# Changing a minibinder against SirA, trial by trial

The target is SirA, the sporulation inhibitor of replication protein.

Target sequence: MRHYQLFLLEEDVAQHYFGQESKLFHLFLERTMASPEQKQIIDLQIEYISKPMPGLLLQQKMMAAFSNLSSYKVNKHIHVLDLAQPESCAELLIHKKHLSLTSTGEIEAETMFFEVLRKIDPCFFAINFETHRFGWLNPIKQVKFV

Starting binder, 78 residues: MIIVHTFRLEDEDDLKFMAKHIVRKRLEAIGENNVKVKIERERYIDKKDGKEKLRVIVYLYYKKDGKKIKEILIFETR

Every structure and binding effect described here is predicted by computation, not measured.

## Trial 1: L9->M

Could L9->M cost the binder some of its grip on the target?

Prediction: No, the grip tightens greatly, and this becomes the baseline.

On the binder's first strand, methionine only grazes target Q45, as leucine did. Elsewhere, binder F7 gains target I41 and binder D13 hydrogen-bonds to target H16, while binder F17 leaves target D12. The benefit may therefore be indirect.

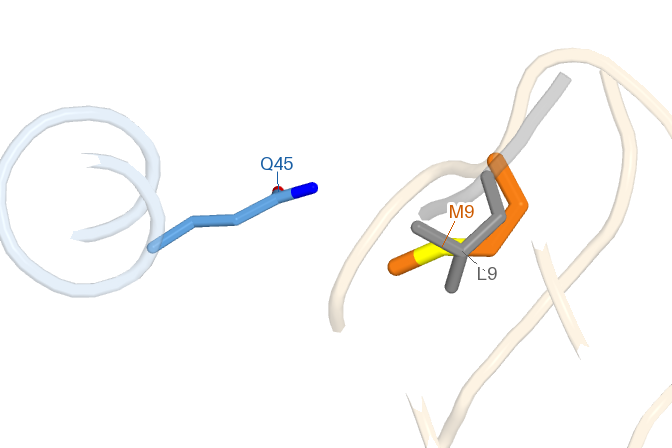
L9->M beside target Q45, with the old side chain gray, the new one orange and the target blue. Dashes in these pictures mark polar contacts in a single prediction; the text counts only contacts that most of the models share.

## Trial 2: D13->Q/F17->T

Does D13->Q/F17->T enhance binding?

Prediction: No, it sharply reduces binding.

In the baseline's first helix, D13 hydrogen-bonds to target H16 and pairs with target K23, while F17 rests against target V13, H16 and Y17. The variant has no reliable pose. Losing the charge, the ring or both could be responsible.

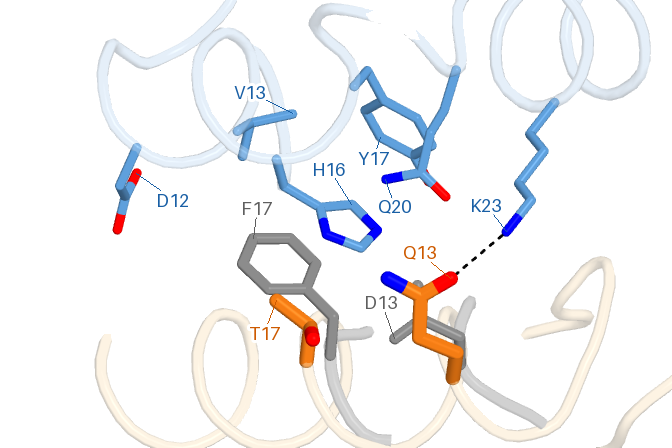
D13->Q and F17->T with target V13, H16, Y17 and K23.

## Trial 3: R8->I/E10->R/R78->D

What does R8->I/E10->R/R78->D do to affinity?

Prediction: Affinity falls steeply.

Binder E10, in a loop, lies against target K23 and H26 and hydrogen-bonds to the latter. Arginine loses that bond and K23, pairing instead with target E30, which the binder's terminal residue releases on becoming aspartate. Position 8 remains marginal. Reversing charge near K23 is one plausible cause.

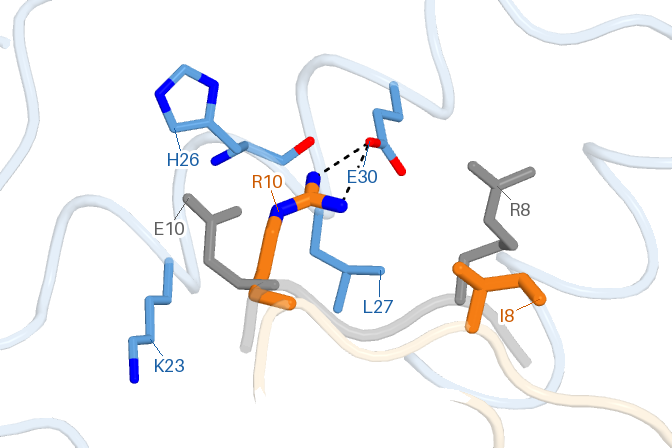
E10->R and R8->I with target K23, H26 and E30.

## Trial 4: F17->L/R78->Q

Is F17->L/R78->Q an improvement in binding?

Prediction: No, a large regression.

No convincing complex emerges. Leucine is hydrophobic but lacks the flat face that F17 offers target V13, H16 and Y17, and glutamine cannot replace R78's salt bridge to target E30. Either could matter.

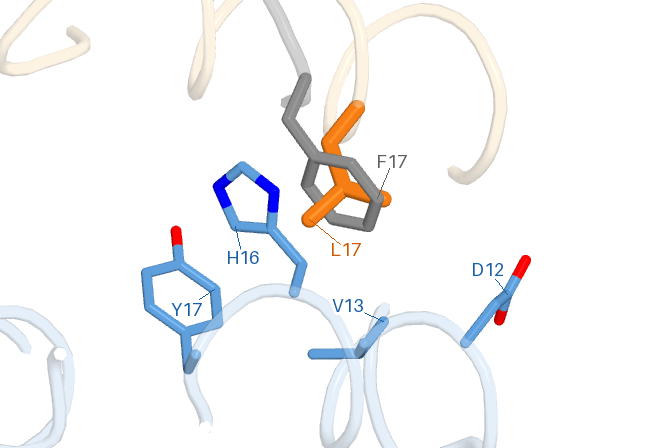
F17->L with target V13, H16 and Y17.

## Trial 5: E10->I

Does E10->I make a better or a worse binder?

Prediction: A much worse binder.

Isoleucine still touches target K23 and H26 but cannot hydrogen-bond to the histidine, and binder F7 slips off target I41. This lone change suggests that filling the space is not enough: the site seems to need glutamate's polar tip.

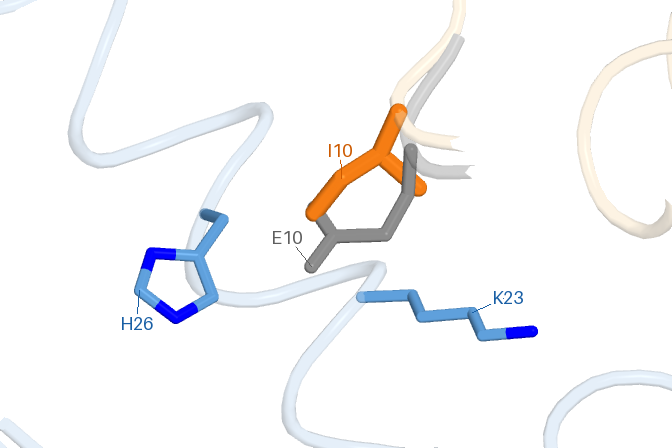
E10->I with target K23 and H26.

## Trial 6: D14->Q

Could D14->Q loosen the binder's grip?

Prediction: Yes, it loosens drastically.

From the first helix, binder D14 leans on target Y17 and hydrogen-bonds to it. Glutamine can form hydrogen bonds too, yet the pose becomes uncertain. With target K23 nearby, the missing negative charge may be the reason.

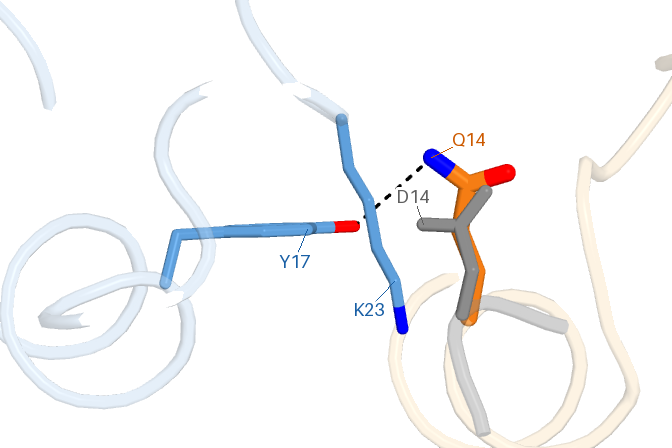
D14->Q with target Y17 and K23.

## Trial 7: F7->E/M18->E

Does F7->E/M18->E strengthen binding?

Prediction: No, it weakens binding severely.

Baseline F7, on the first strand, covers target I41, L44 and Q45, while helical M18 meets target Y17 and I49. The variant yields no trustworthy pose, probably because charges are costly to bury against these largely nonpolar surfaces.

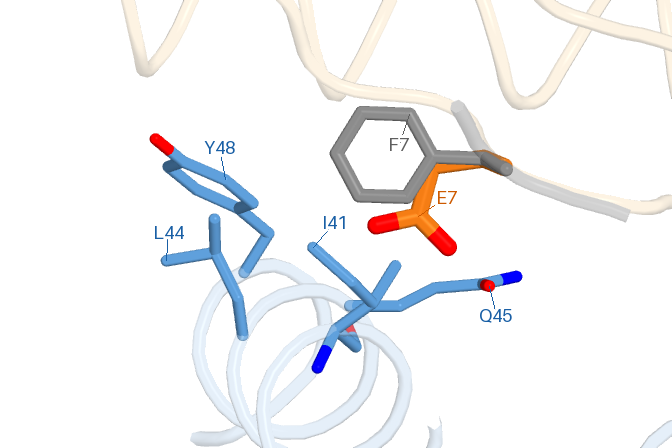
F7->E, with the variant laid onto the baseline's pose, beside target I41, L44, Q45 and Y48.

## Trial 8: F7->W/I22->V/R26->Y

How does F7->W/I22->V/R26->Y affect affinity?

Prediction: Affinity drops substantially.

Tryptophan keeps target L44 and Q45 but trades I41 for Y48, which both new helix residues, V22 and Y26, still touch. Binder D13 loses its bond to target H16, although binder F17 regains target D12. The larger ring may shift the fit, but its effect is not isolated.

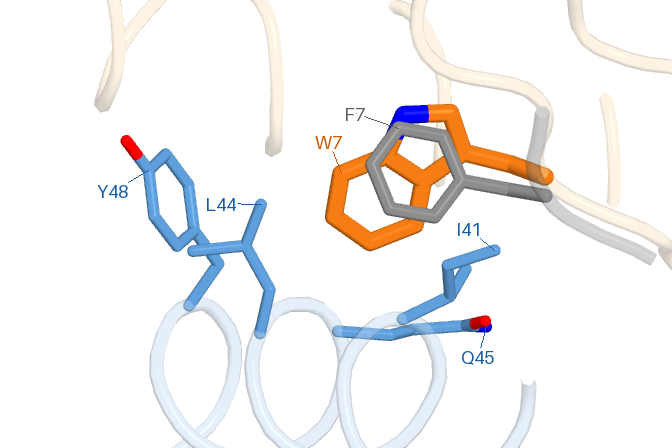
F7->W with target I41, L44, Q45 and Y48.

## Trial 9: E10->D/R78->Q

Does E10->D/R78->Q improve on the baseline?

Prediction: No, it is a major step back.

Aspartate keeps the charge but loses target H26 and only brushes K23, suggesting that reach matters too. Q78 gives up the bridge to target E30. Binder D13 also lets go of target H16 and K23, which binder D14 picks up.

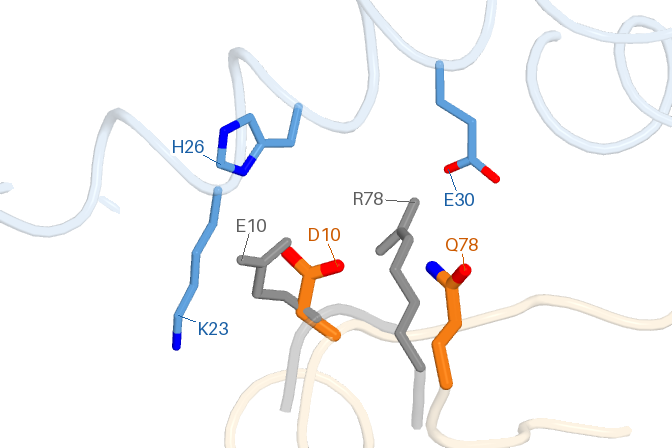
E10->D and R78->Q with target K23, H26 and E30.

## Trial 10: E10->N/D14->E

Is the binder better or worse with E10->N/D14->E?

Prediction: Far worse.

E14 preserves aspartate's contacts with target Y17. The short, neutral N10 loses target H26 and scarcely reaches K23, and binder D13's bridge to K23 disappears. Position 10 is the likelier culprit, though the changes come together.

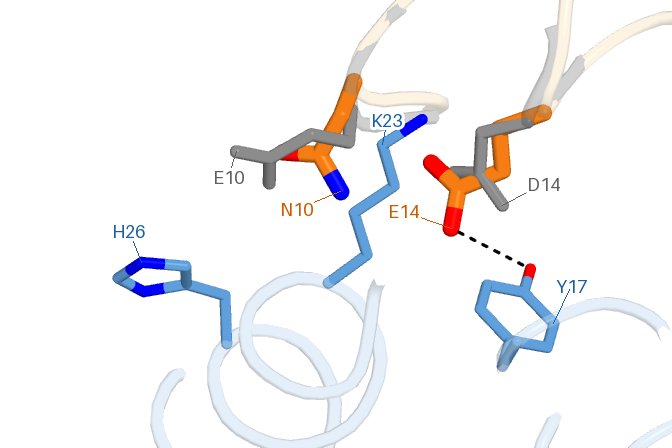
D14->E and E10->N with target Y17, K23 and H26.

## Trial 11: D14->V/I22->W

Might D14->V/I22->W cost the binder some grip?

Prediction: Yes, a great deal.

The complex cannot be placed with confidence. Valine has neither D14's charge nor its ability to hydrogen-bond to target Y17, and tryptophan may be too bulky where I22 meets target Y48. Their shares cannot be separated.

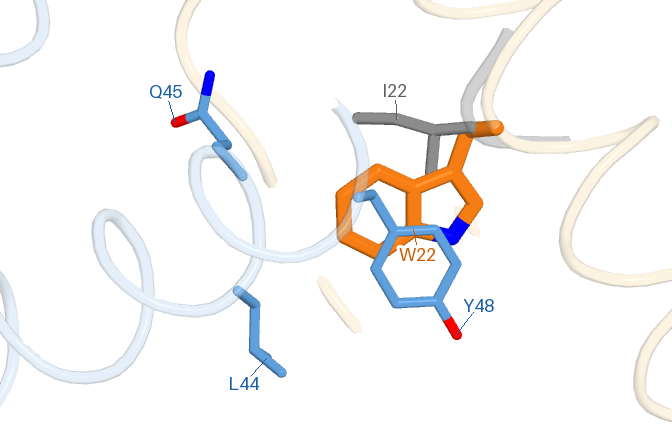
I22->W with target L44, Q45 and Y48.

## Trial 12: F17->T/R26->E/R78->F

Does F17->T/R26->E/R78->F enhance binding?

Prediction: No, binding is greatly reduced.

Threonine keeps target H16 but loses V13 and Y17. E26 adds a hydrogen bond to target Y48, and F78 touches target E30 without a salt bridge. Other contacts rearrange, and the new bonds apparently cannot offset the losses.

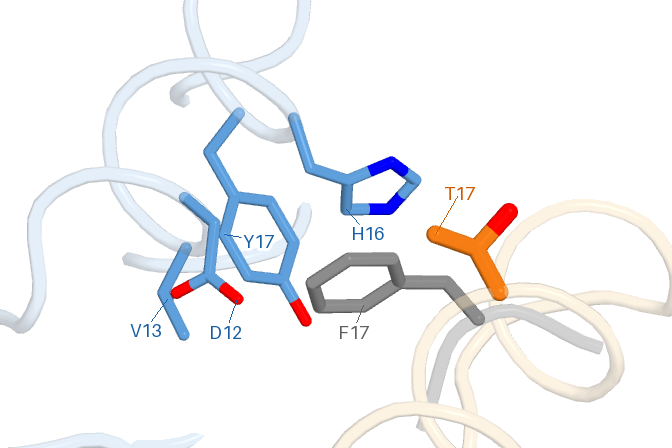
F17->T with target V13, H16 and Y17.

## Trial 13: H21->V

What is the effect of H21->V on affinity?

Prediction: Affinity decreases sharply.

From the first helix, binder H21 hydrogen-bonds to target E10, D12 and the backbone of Y48, and touches V13. Valine makes only glancing contacts, and binder F7 loses target L44. In this setting, nothing seems to compensate for the missing bonds.

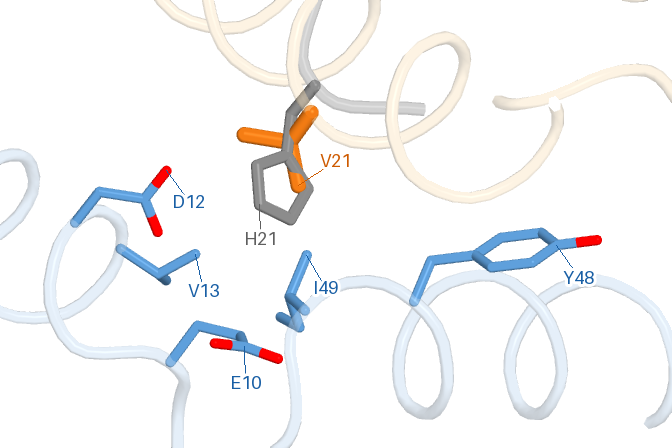
H21->V with target E10, D12, V13, Y48 and I49.

## Trial 14: E10->N/D11->Y/F17->T

Does E10->N/D11->Y/F17->T represent an improvement?

Prediction: No, a severe regression.

There is no dependable pose. The binder's loop loses the acids facing target K23, including D11's salt bridge, while its helix loses the ring against target V13, H16 and Y17. Any of these could contribute.

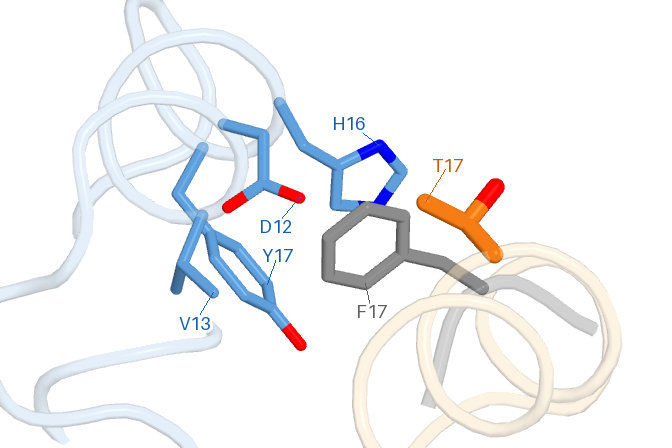
F17->T with target D12, V13, H16 and Y17.

## Trial 15: H5->Y/H21->V/I39->T

Does H5->Y/H21->V/I39->T give a better or a worse binder?

Prediction: A better binder, and the baseline now takes all three changes.

On the first strand, Y5 touches target I41 and L44, as histidine did. T39, on the second, has no stable target contact, nor did isoleucine. V21 again forfeits the hydrogen bonds, but binder F17 gains target D12, binder I22 gains target Q45, and binder R26 hydrogen-bonds to target Y48.

Since H21->V alone is predicted to hurt, Y5, T39 or both must alter the balance, perhaps by reseating the helix.

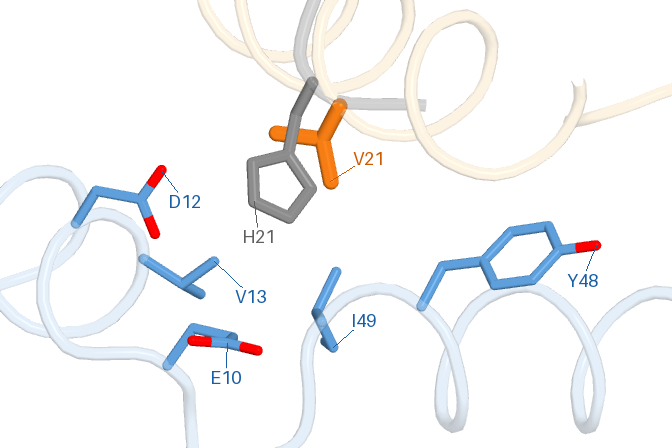
H21->V with target E10, D12, V13, Y48 and I49.

## Trial 16: I22->L/R41->K

Could I22->L/R41->K weaken the binder's hold?

Prediction: No, the hold tightens, and both changes join the baseline.

Leucine lies against target Q45 and Y48, just like isoleucine. Binder position 41, on the second strand, stays clear of the target. Leucine generally suits helices better, but the contacts do not explain the gain.

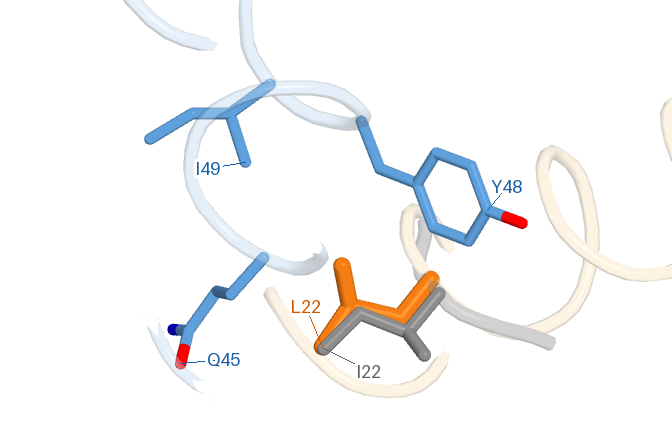
I22->L with target Q45, Y48 and I49.

## Trial 17: K25->E

Does K25->E enhance binding?

Prediction: No, it reduces binding by a wide margin.

Binder K25, in the first helix, forms a salt bridge with target E10 and rests on target Y48. Glutamate keeps the Y48 contact but brings a negative charge beside target E10, probably turning attraction into repulsion.

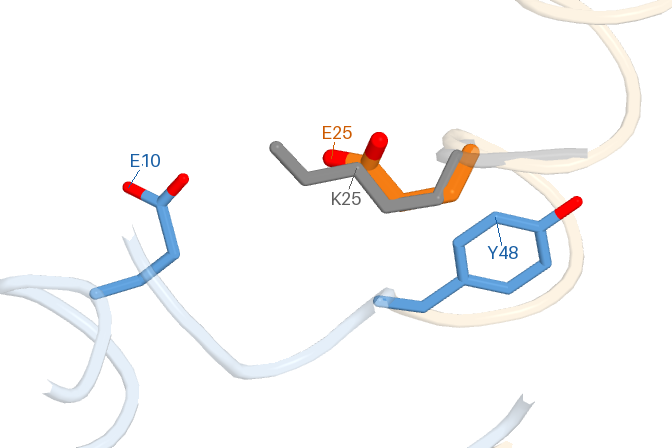
K25->E with target E10 and Y48.

## What SirA wants from a binder

The best design comes from trial 16 and carries H5->Y/L9->M/H21->V/I22->L/I39->T/R41->K. It has a confidently modelled interface and is predicted to bind far better than the start.

Final sequence: MIIVYTFRMEDEDDLKFMAKVLVRKRLEAIGENNVKVKTEKERYIDKKDGKEKLRVIVYLYYKKDGKKIKEILIFETR

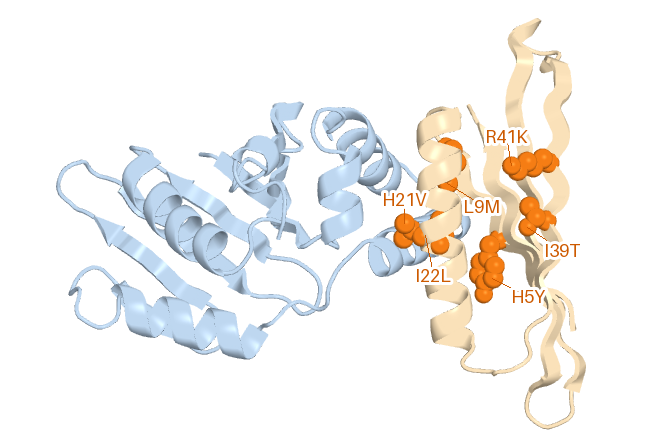
The final complex, with the target pale blue, the binder pale orange and the changed side chains as orange spheres.

The predictions favor aromatic and hydrophobic side chains along the target's helices. Binder Y5 and F7 cover target I41, L44 and Q45, binder F17 spans target D12, V13, H16 and Y17, and binder M18 and L22 lie against target Y17, Q45, Y48 and I49. Methionine is preferred to leucine at binder position 9, despite little direct contact.

They also favor matched charges and hydrogen bonds. Binder E10 reaches target H26, with binder D11 pairing with target K23. Binder D13 and D14 bond to target H16 and Y17. Binder R24 and K25 meet target D12 and E10, and binder R26 bonds to target Y48.

The clearest things to avoid, by these predictions, are a nonpolar residue at binder position 10, a neutral one at 14, an acid at 25, and valine at 21 without its accompanying changes. Shortening E10, shrinking F17, placing acids at 7 and 18, or enlarging 7 or 22 to tryptophan also looks unfavorable, though each appears only alongside other changes.